Stepwise Redesign of a Minibinder for a Bacterial HIT Protein

The target is a HIT domain-containing protein from bacteria.

Target sequence: MGNERICAAGVELCLKPSKGEAMTTIFGKIIAGEMPAQKVFENERILAIKDLFPKAPVHLLIMPKKEIPNLQSVSKEDLPLISEIVEIAQNLADTFNVAEGYRLIVNNGAEAGQSVSHLHFHLIGGKTLGGMA

Starting minibinder: QDPFANLTPKQKRRFRKMMRIFIDWVRKMRKKKGGRLSKADIRKIRRSKKDMMDAFKEYLLSQ

This is the structural model for those sequences.
């Protein structure tokens, strides 16, 4: 719980709310240049980075720079971002030599394994992958 | 005394890679700013280091 207080007349003890960084995800920090990442693709709308703790020889994270929490919150107006991510995933699969066998995964919600509330797709390949779930 | 004495070889390799990414980022920031970092830059570096250490701790707990 933050540092929020009621300001009283005559004596003002105002605690500023926590900086917006408490609401910013690790991906938001990377996009803002406030945290490092191994970037493998970037344009004005899309960022792709290597996963810091990969589950396969190739494990990339592809995300819109726009702060969209999850797949279910994608608006009709933002669907072109999803189309662009798929194209970038195909190109990255070629670049990383996994075009013959990869998974493109999006986890929506904590029960599905989404741990960061910033929409991102996993591109995983480079080995025989296990069962679907 | 070494908090990493009990890490597996794989976990040690991942920690070293993480720290190299962090160090390279700091070096690039210094170079971009002509070798001088502001107090704000130093705070950003400290926060980023903490966030990366926390991410590594979460990785260890997931093993």
């Amino acid at each position: 719980m933050g540092n929020e207080r009621i300001c009283a007349a005559g004596v003002e003890l105002c605690l500023k709310p926590s900086k917006g960084e408490a609401m910013t995800t690790i991906f938001g920090k990377i996009i803002a240049g406030e945290m490092p990442a191994q970037k493998v693709f970037e344009n004005e709308r899309i960022l792709a980075i290597k996963d810091l703790f990969p589950k396969a020889p190739v494990h990339l994270l592809i995300m819109p720079k726009k702060e969209i929490p999850n797949l279910q919150s994608v608006s009709k107006e933002d669907l072109p971002l999803i189309s662009e991510i798929v194209e970038i995933a195909q190109n990255l699969a070629d670049t990383f030599n996994v075009a013959e066998g990869y998974r493109l995964i999006v986890n929506n919600g904590a029960e599905a394994g989404q741990s960061v509330s910033h929409l991102h797709f996993h591109l995983i390949g480079g080995k025989t992958l296990g069962g679907m779930a | 005394q070494d908090p990493f004495a009990n890490l597996t070889p794989k976990q040690k390799r991942r920690f070293r890679k993480m720290m190299r990414i962090f160090i390279d980022w700091v070096r690039k920031m210094r170079k971009k700013k002509g070798g001088r970092l502001s107090k704000a830059d130093i705070r950003k570096i400290r926060r980023s280091k903490k966030d990366m250490m926390d991410a590594f701790k979460e990785y260890l707990l997931s093993q």

However plausible they seem, the structures and binding effects described here are computed predictions, not measurements.

Step 1 makes the replacement F22K in the binder's first helix, where the phenylalanine only grazes target P36. Carrying F22K, the complex is predicted to be more stable than with the starting design, and the variant becomes the baseline, the best design so far. The lysine also just grazes P36, while binder S48 now meets target M35 and binder D51 lies closer against target K29. The benefit may be indirect, since the contact at position 22 itself does not explain it.

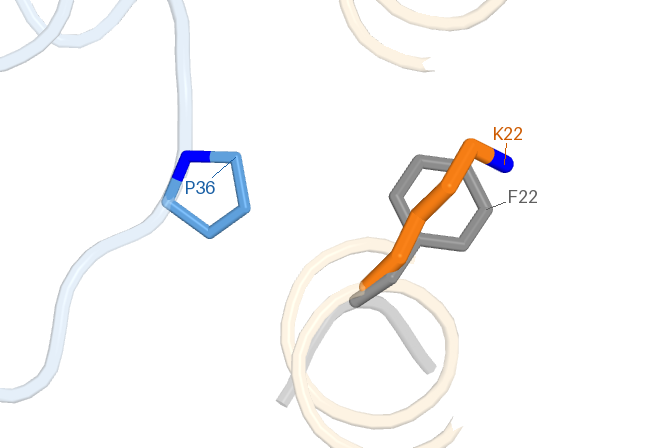
F22K near target P36, with the old side chain in gray, the new one in orange and target residues in blue. In every panel, a dashed line is a polar contact in that particular model; the description keeps to bonds found in a majority of the models.

Step 2 tries Y59F in the second helix, where the tyrosine rests against target F53. The variant is predicted to be a worse binder than the baseline and is set aside. The phenylalanine still touches F53, but binder R14 loses its hydrogen bond to the backbone of target P54. The tyrosine hydroxyl, the only group removed, may help to position this part of the interface.

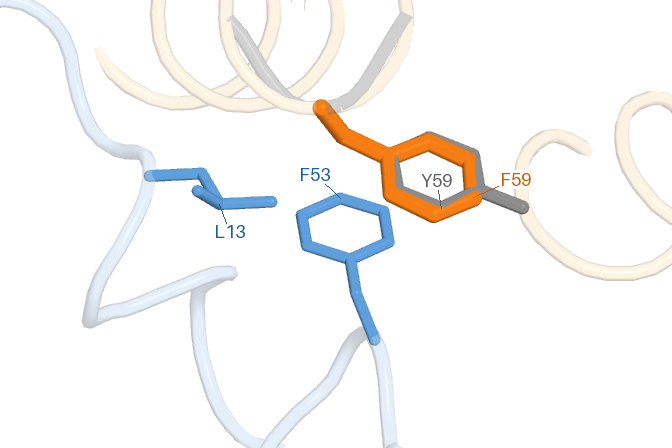
Y59F near target L13 and F53, with the old binder laid onto the new pose.

Step 3 combines Y59F with K44E. Binder Y59 touches target F53, and K44, in the same helix, lies against target E34. The prediction for the pair is much worse binding, and the baseline stays. No reliable bound structure emerges. Since Y59F alone costs less, K44E probably adds to the damage, perhaps by placing a negative charge beside that of E34.

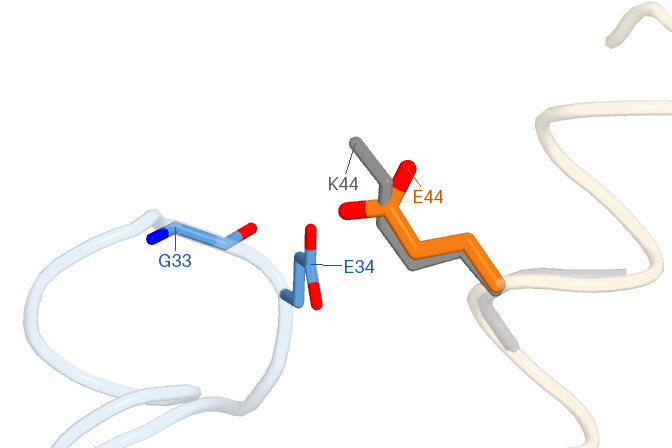
K44E near target G33 and E34, with the variant laid onto the earlier design's pose.

Step 4 tests R14M in the first helix. The arginine contacts target F53 and P54 and donates a hydrogen bond to the P54 backbone. With R14M, the modelled complex appears less stable than the baseline, so the arginine stays. Methionine keeps the contact with F53 but loses P54 altogether. Its side chain has no hydrogen-bond donor, and a purely nonpolar group seems a poorer match for this loop.

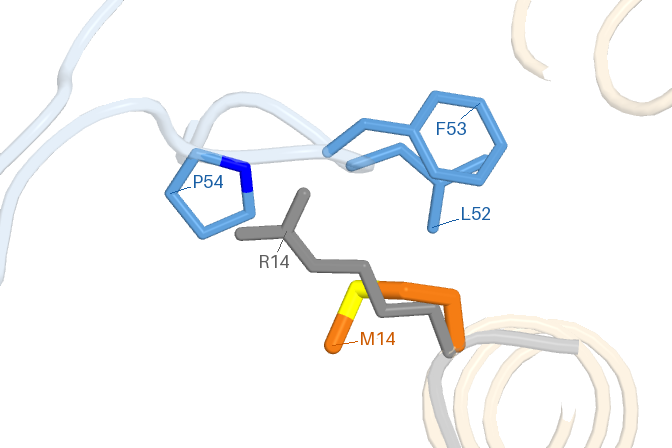
R14M near target L52, F53 and P54.

Step 5 pairs M18A with R47P. Binder M18, in the first helix, leans on target L52, while R47, in the second, has no lasting contact with the target. The variant is expected to bind far worse than the baseline and is dropped. Its placement on the target is uncertain. Alanine would give up much of the hydrophobic contact with L52, and proline tends to break helices, so either could be responsible.

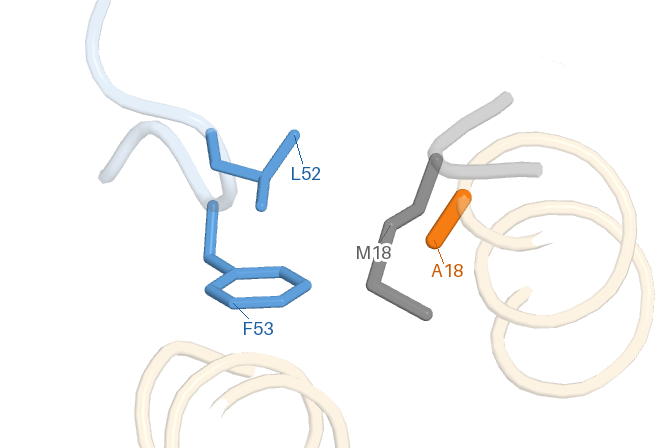
M18A near target L52 and F53, with the variant laid onto the earlier design's pose.

Step 6 makes M18L and R47D, again changing the methionine on target L52 and the arginine that stays clear of the target. The computed verdict is much worse binding, and neither replacement is kept. Leucine still reaches L52 and aspartate finds no steady partner, but binder R14 loses its hydrogen bond to target P54. The branched leucine may fit less well than flexible methionine, or the charge reversal may be unfavorable; the two effects cannot be separated.

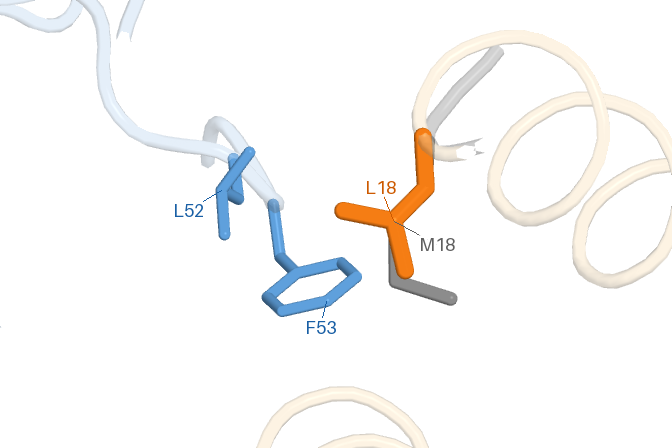
M18L near target L52 and F53.

Step 7 introduces A55L in the second helix, where the small alanine just brushes target F53. Carrying A55L, the complex is predicted to be more stable than the baseline, and this variant takes its place. The leucine reaches I26 in a target helix, probably filling hydrophobic space that alanine leaves empty. That seems to outweigh the loss of close contact between binder M52 and target M35, and between binder D51 and target K29, although the latter pair keeps its salt bridge.

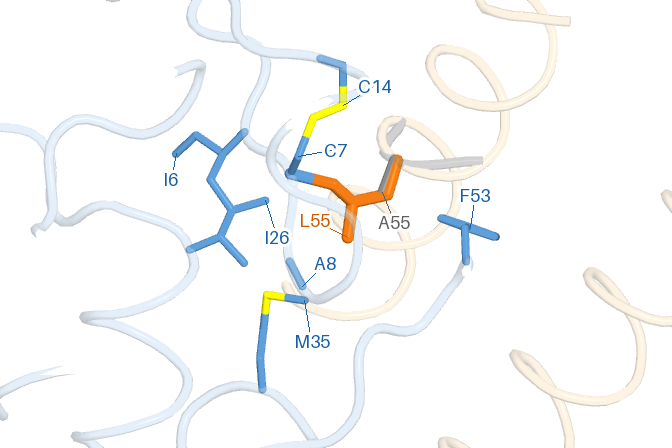
A55L near target I26, M35 and F53, with the old binder laid onto the new pose.

Step 8 tries R14H, replacing the arginine that touches target F53 and P54 and hydrogen-bonds to the P54 backbone. The variant is predicted to bind about as well as the baseline, which is retained. Histidine touches both residues but lacks that hydrogen bond. The binder shifts, and its K17 forms a hydrogen bond to the backbone of target L52, which may compensate. Unlike methionine, histidine preserves contact with P54.

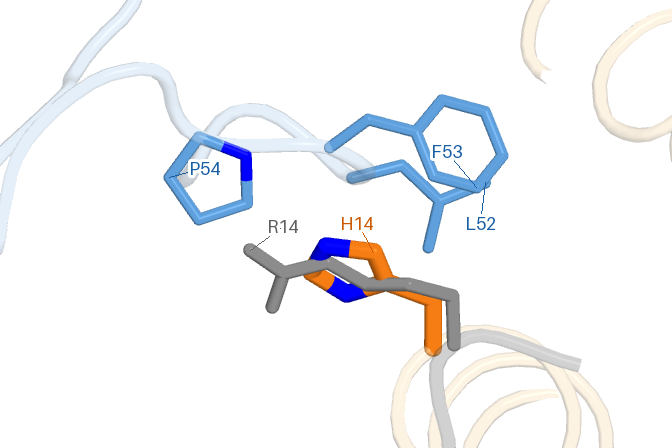
R14H near target L52, F53 and P54.

Step 9 combines I21H and D51W. Binder I21, in the first helix, sits against target P36 and Q38; D51, in the second, forms a salt bridge with target K29 and touches M35. The predicted result is far weaker binding, and the pair is discarded. No dependable binding arrangement is found. Histidine brings polarity to a largely hydrophobic contact, and tryptophan exchanges a paired charge for bulk, but the share of each is unknown.

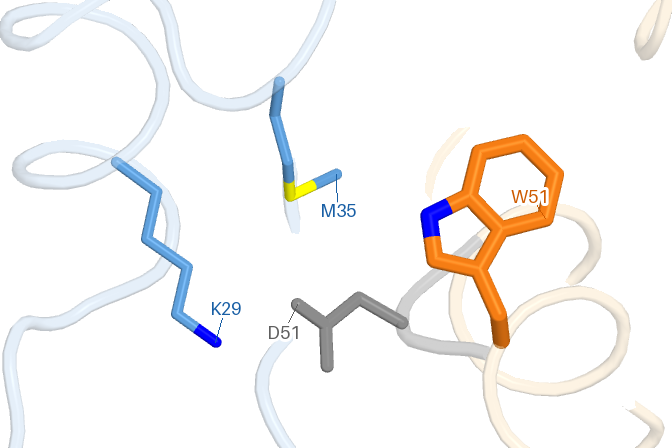
D51W near target K29 and M35, with the variant laid onto the earlier design's pose.

Step 10 makes F56L in the second helix, where the phenylalanine lies against target F53. With this replacement alone, the computed complex appears much less stable than the baseline, so F56 stays. The variant has no well-defined position on the target. Leucine is also hydrophobic, which suggests that the size and flat face of the aromatic ring matter, whether for meeting F53 or for supporting the binder's own helices.

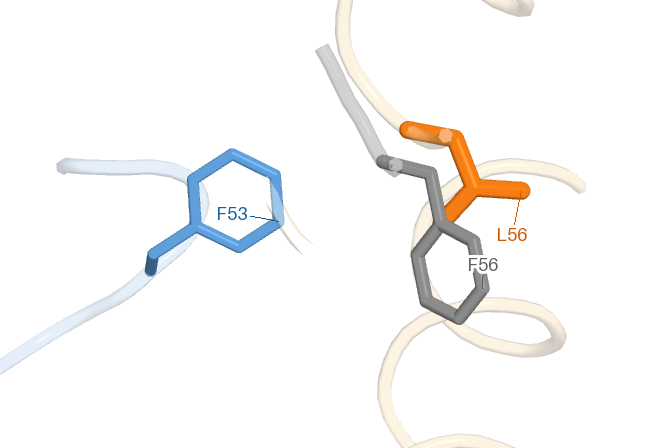
F56L near target F53.

Step 11 pairs E58R with Y59A in the second helix. In the baseline, E58 touches target C7 and Y59 touches target F53. The variant is predicted to be a far worse binder and is not kept. The arginine makes no steady contact, the alanine still touches F53, and binder R14 loses close contact with target P54, while binder D51 draws nearer to target K29. Removing the tyrosine ring is a plausible cause, given step 2, but the charge reversal may contribute.

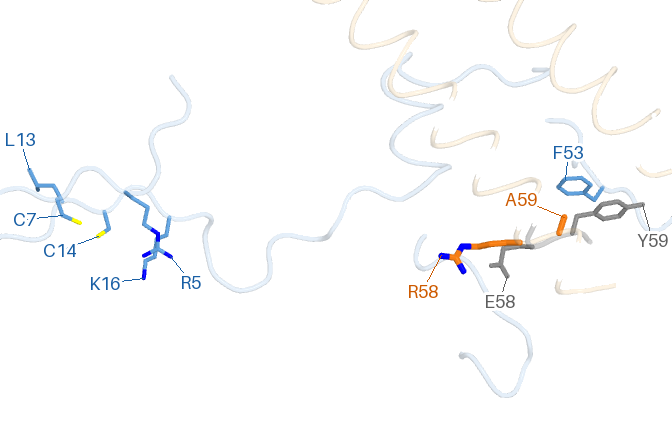
E58R and Y59A near target R5, C7, L13, C14, K16 and F53.

Step 12 combines R14H with L55W. Binder R14 holds target F53 and P54, with its hydrogen bond to the latter, and L55 rests on target I26. The prediction is worse binding, leaving the baseline unchanged. Histidine again keeps both contacts without the hydrogen bond, while tryptophan spreads across target I26, M35, L52 and F53, and binder D51 closes on target K29. Because R14H alone is about neutral, tryptophan is the likelier cause. Touching more of the target need not help if the side chain is too large to fit comfortably.

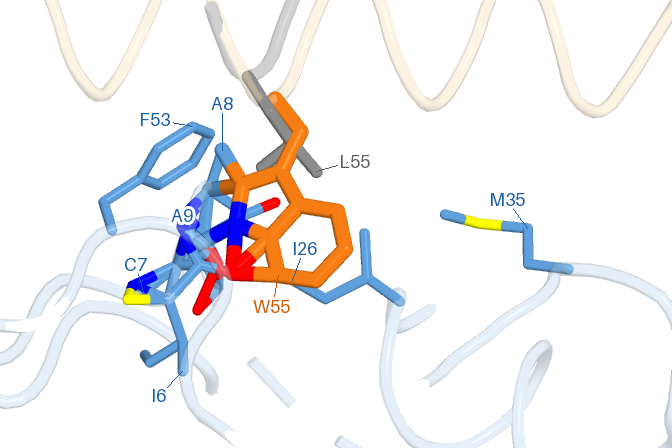
L55W near target residues including I26, M35 and F53.

Step 13 tests D51W with L55F, replacing the aspartate that pairs with target K29 and touches M35, and the leucine on target I26. Carrying both, the modelled complex appears far less stable than the baseline, and both are dropped. Tryptophan touches target K29, E34 and M35 but cannot form the salt bridge, and phenylalanine meets F53 instead of I26. The binder shifts: its K17 hydrogen-bonds to the target L52 backbone and its R47 pairs with target E34, but its R14 leaves target P54 and its M18 leaves target L52. The added bulk probably displaces the binder, and the new polar contacts seem not to repay the losses.

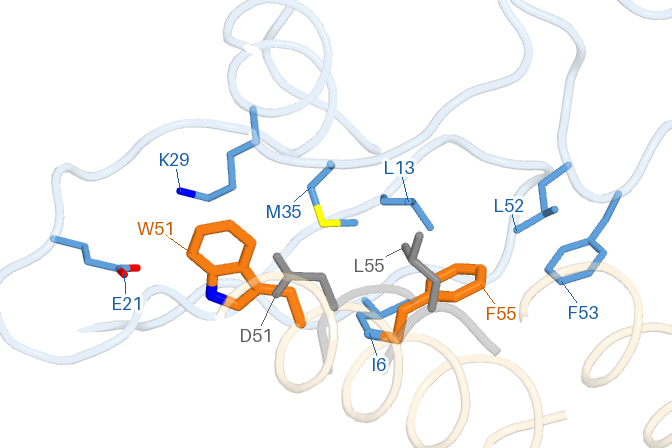
L55F and D51W near target residues including K29, M35, L52 and F53.

Step 14 makes M52R in the second helix, where the methionine lies on target P36. The variant is expected to bind much worse than the baseline and is set aside. It cannot be placed on the target with confidence. A likely reason is that arginine brings a charge, costly to bury, into the nonpolar patch around target M35 and P36.

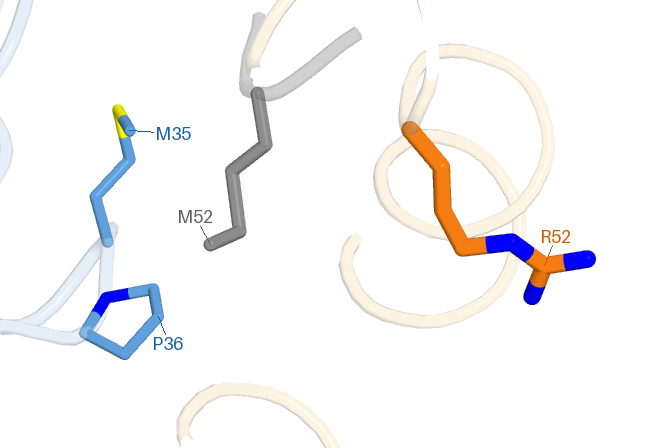
M52R near target M35 and P36, with the variant laid onto the earlier design's pose.

Step 15 tries M18Y, replacing the methionine against target L52. The computed outcome is far worse binding, so M18 remains. Tyrosine still touches L52 and binder D51 moves closer to target K29, but binder R14 loses its hydrogen bond to target P54, as in step 6. Position 18 seems to need a slender, flexible side chain that reaches L52 without disturbing R14, one helical turn away.

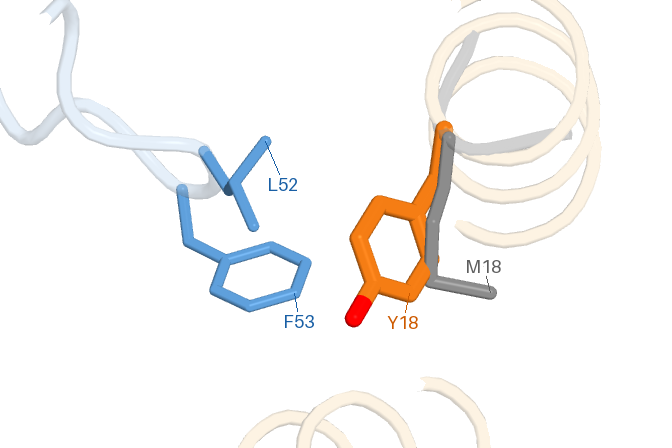
M18Y near target L52 and F53.

Step 16 combines K22F, which restores the original residue, with E58A. Binder K22 only grazes target P36, and E58 touches target C7. With the pair, the complex is predicted to be more stable, and the variant becomes the baseline. Phenylalanine again grazes P36, and alanine has no steady contact, so the contacts do not explain the gain. Since step 1 favored lysine at position 22, the helix-favoring alanine may be responsible, but it is not tested alone and the binder has changed since then.

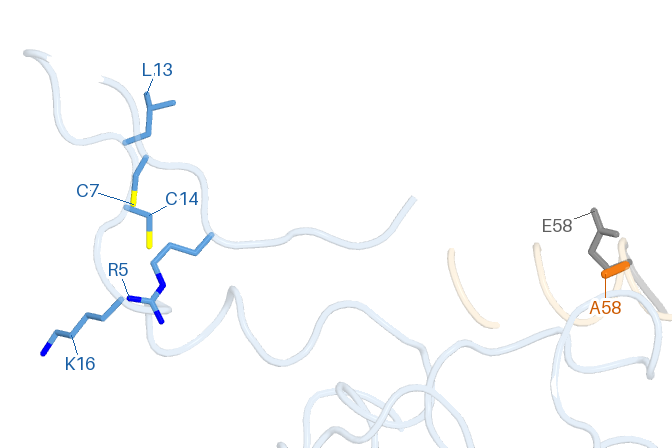
E58A near target R5, C7, L13, C14 and K16.

Step 17 pairs K10L with R14H in the first helix. Binder K10 has no lasting target contact, while R14 touches target F53 and hydrogen-bonds to the P54 backbone. The variant is predicted to bind about as well as the baseline and is not adopted. Leucine stays off the target, and histidine touches F53 and P54. As in step 8, a hydrogen bond from binder K17 to the target L52 backbone may offset the one lost.

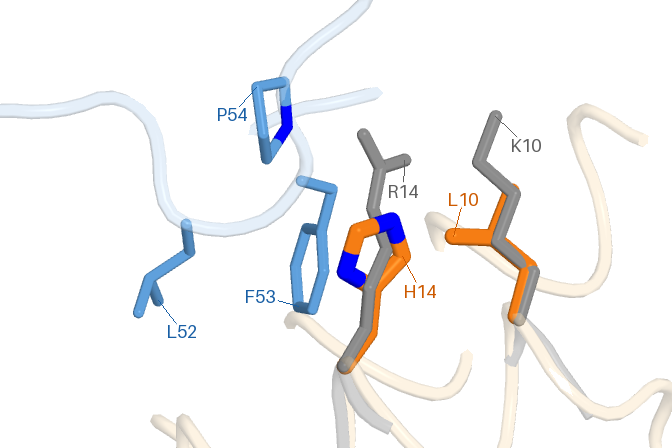
R14H and K10L with target L52, F53 and P54, the old binder laid onto the new pose.

The best design overall is that of step 16. It differs from the start by A55L and E58A, has a confidently modelled interface, and is predicted to bind far better than the starting minibinder.

Final sequence: QDPFANLTPKQKRRFRKMMRIFIDWVRKMRKKKGGRLSKADIRKIRRSKKDMMDLFKAYLLSQ

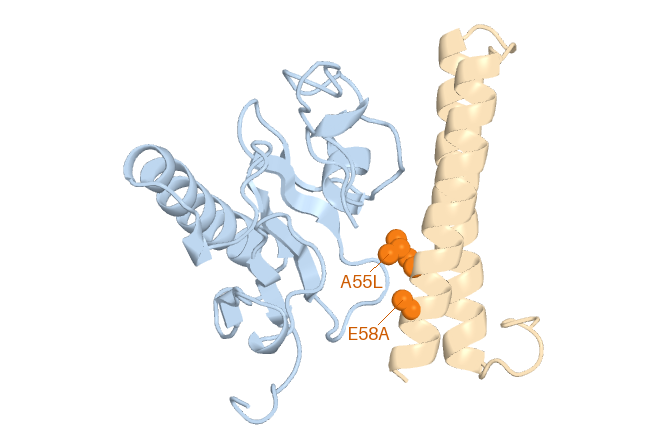
The final complex, with the target in pale blue, the binder in pale orange and side chains that differ from the start as orange spheres.

The predictions favor a binder that covers two largely hydrophobic target loops and reaches the helix bearing I26. Around target L52, F53 and P54, they favor methionine at binder position 18, phenylalanine at 56 and tyrosine at 59. Position 14 suits arginine, which hydrogen-bonds to the target backbone, or histidine, with K17 supplying a bond instead. Along target E34 to Q38, the interface rests on binder I21, W25 and M52, supported by S48, although W25 and S48 are never varied. Target I26 is best served by a medium-sized aliphatic residue, leucine, at binder position 55.

The preferred charges are binder D51 opposite target K29 and binder K44 beside target E34, though both are changed only alongside other replacements. Alanine suffices at binder position 58, and position 22 shows no consistent preference. The predictions argue against a positive charge at 52, methionine at 14, tyrosine at 18, and trimming the aromatic side chains at 56 or 59. Less certainly, they also disfavor an acid at 44 and bulky rings at 51 or 55.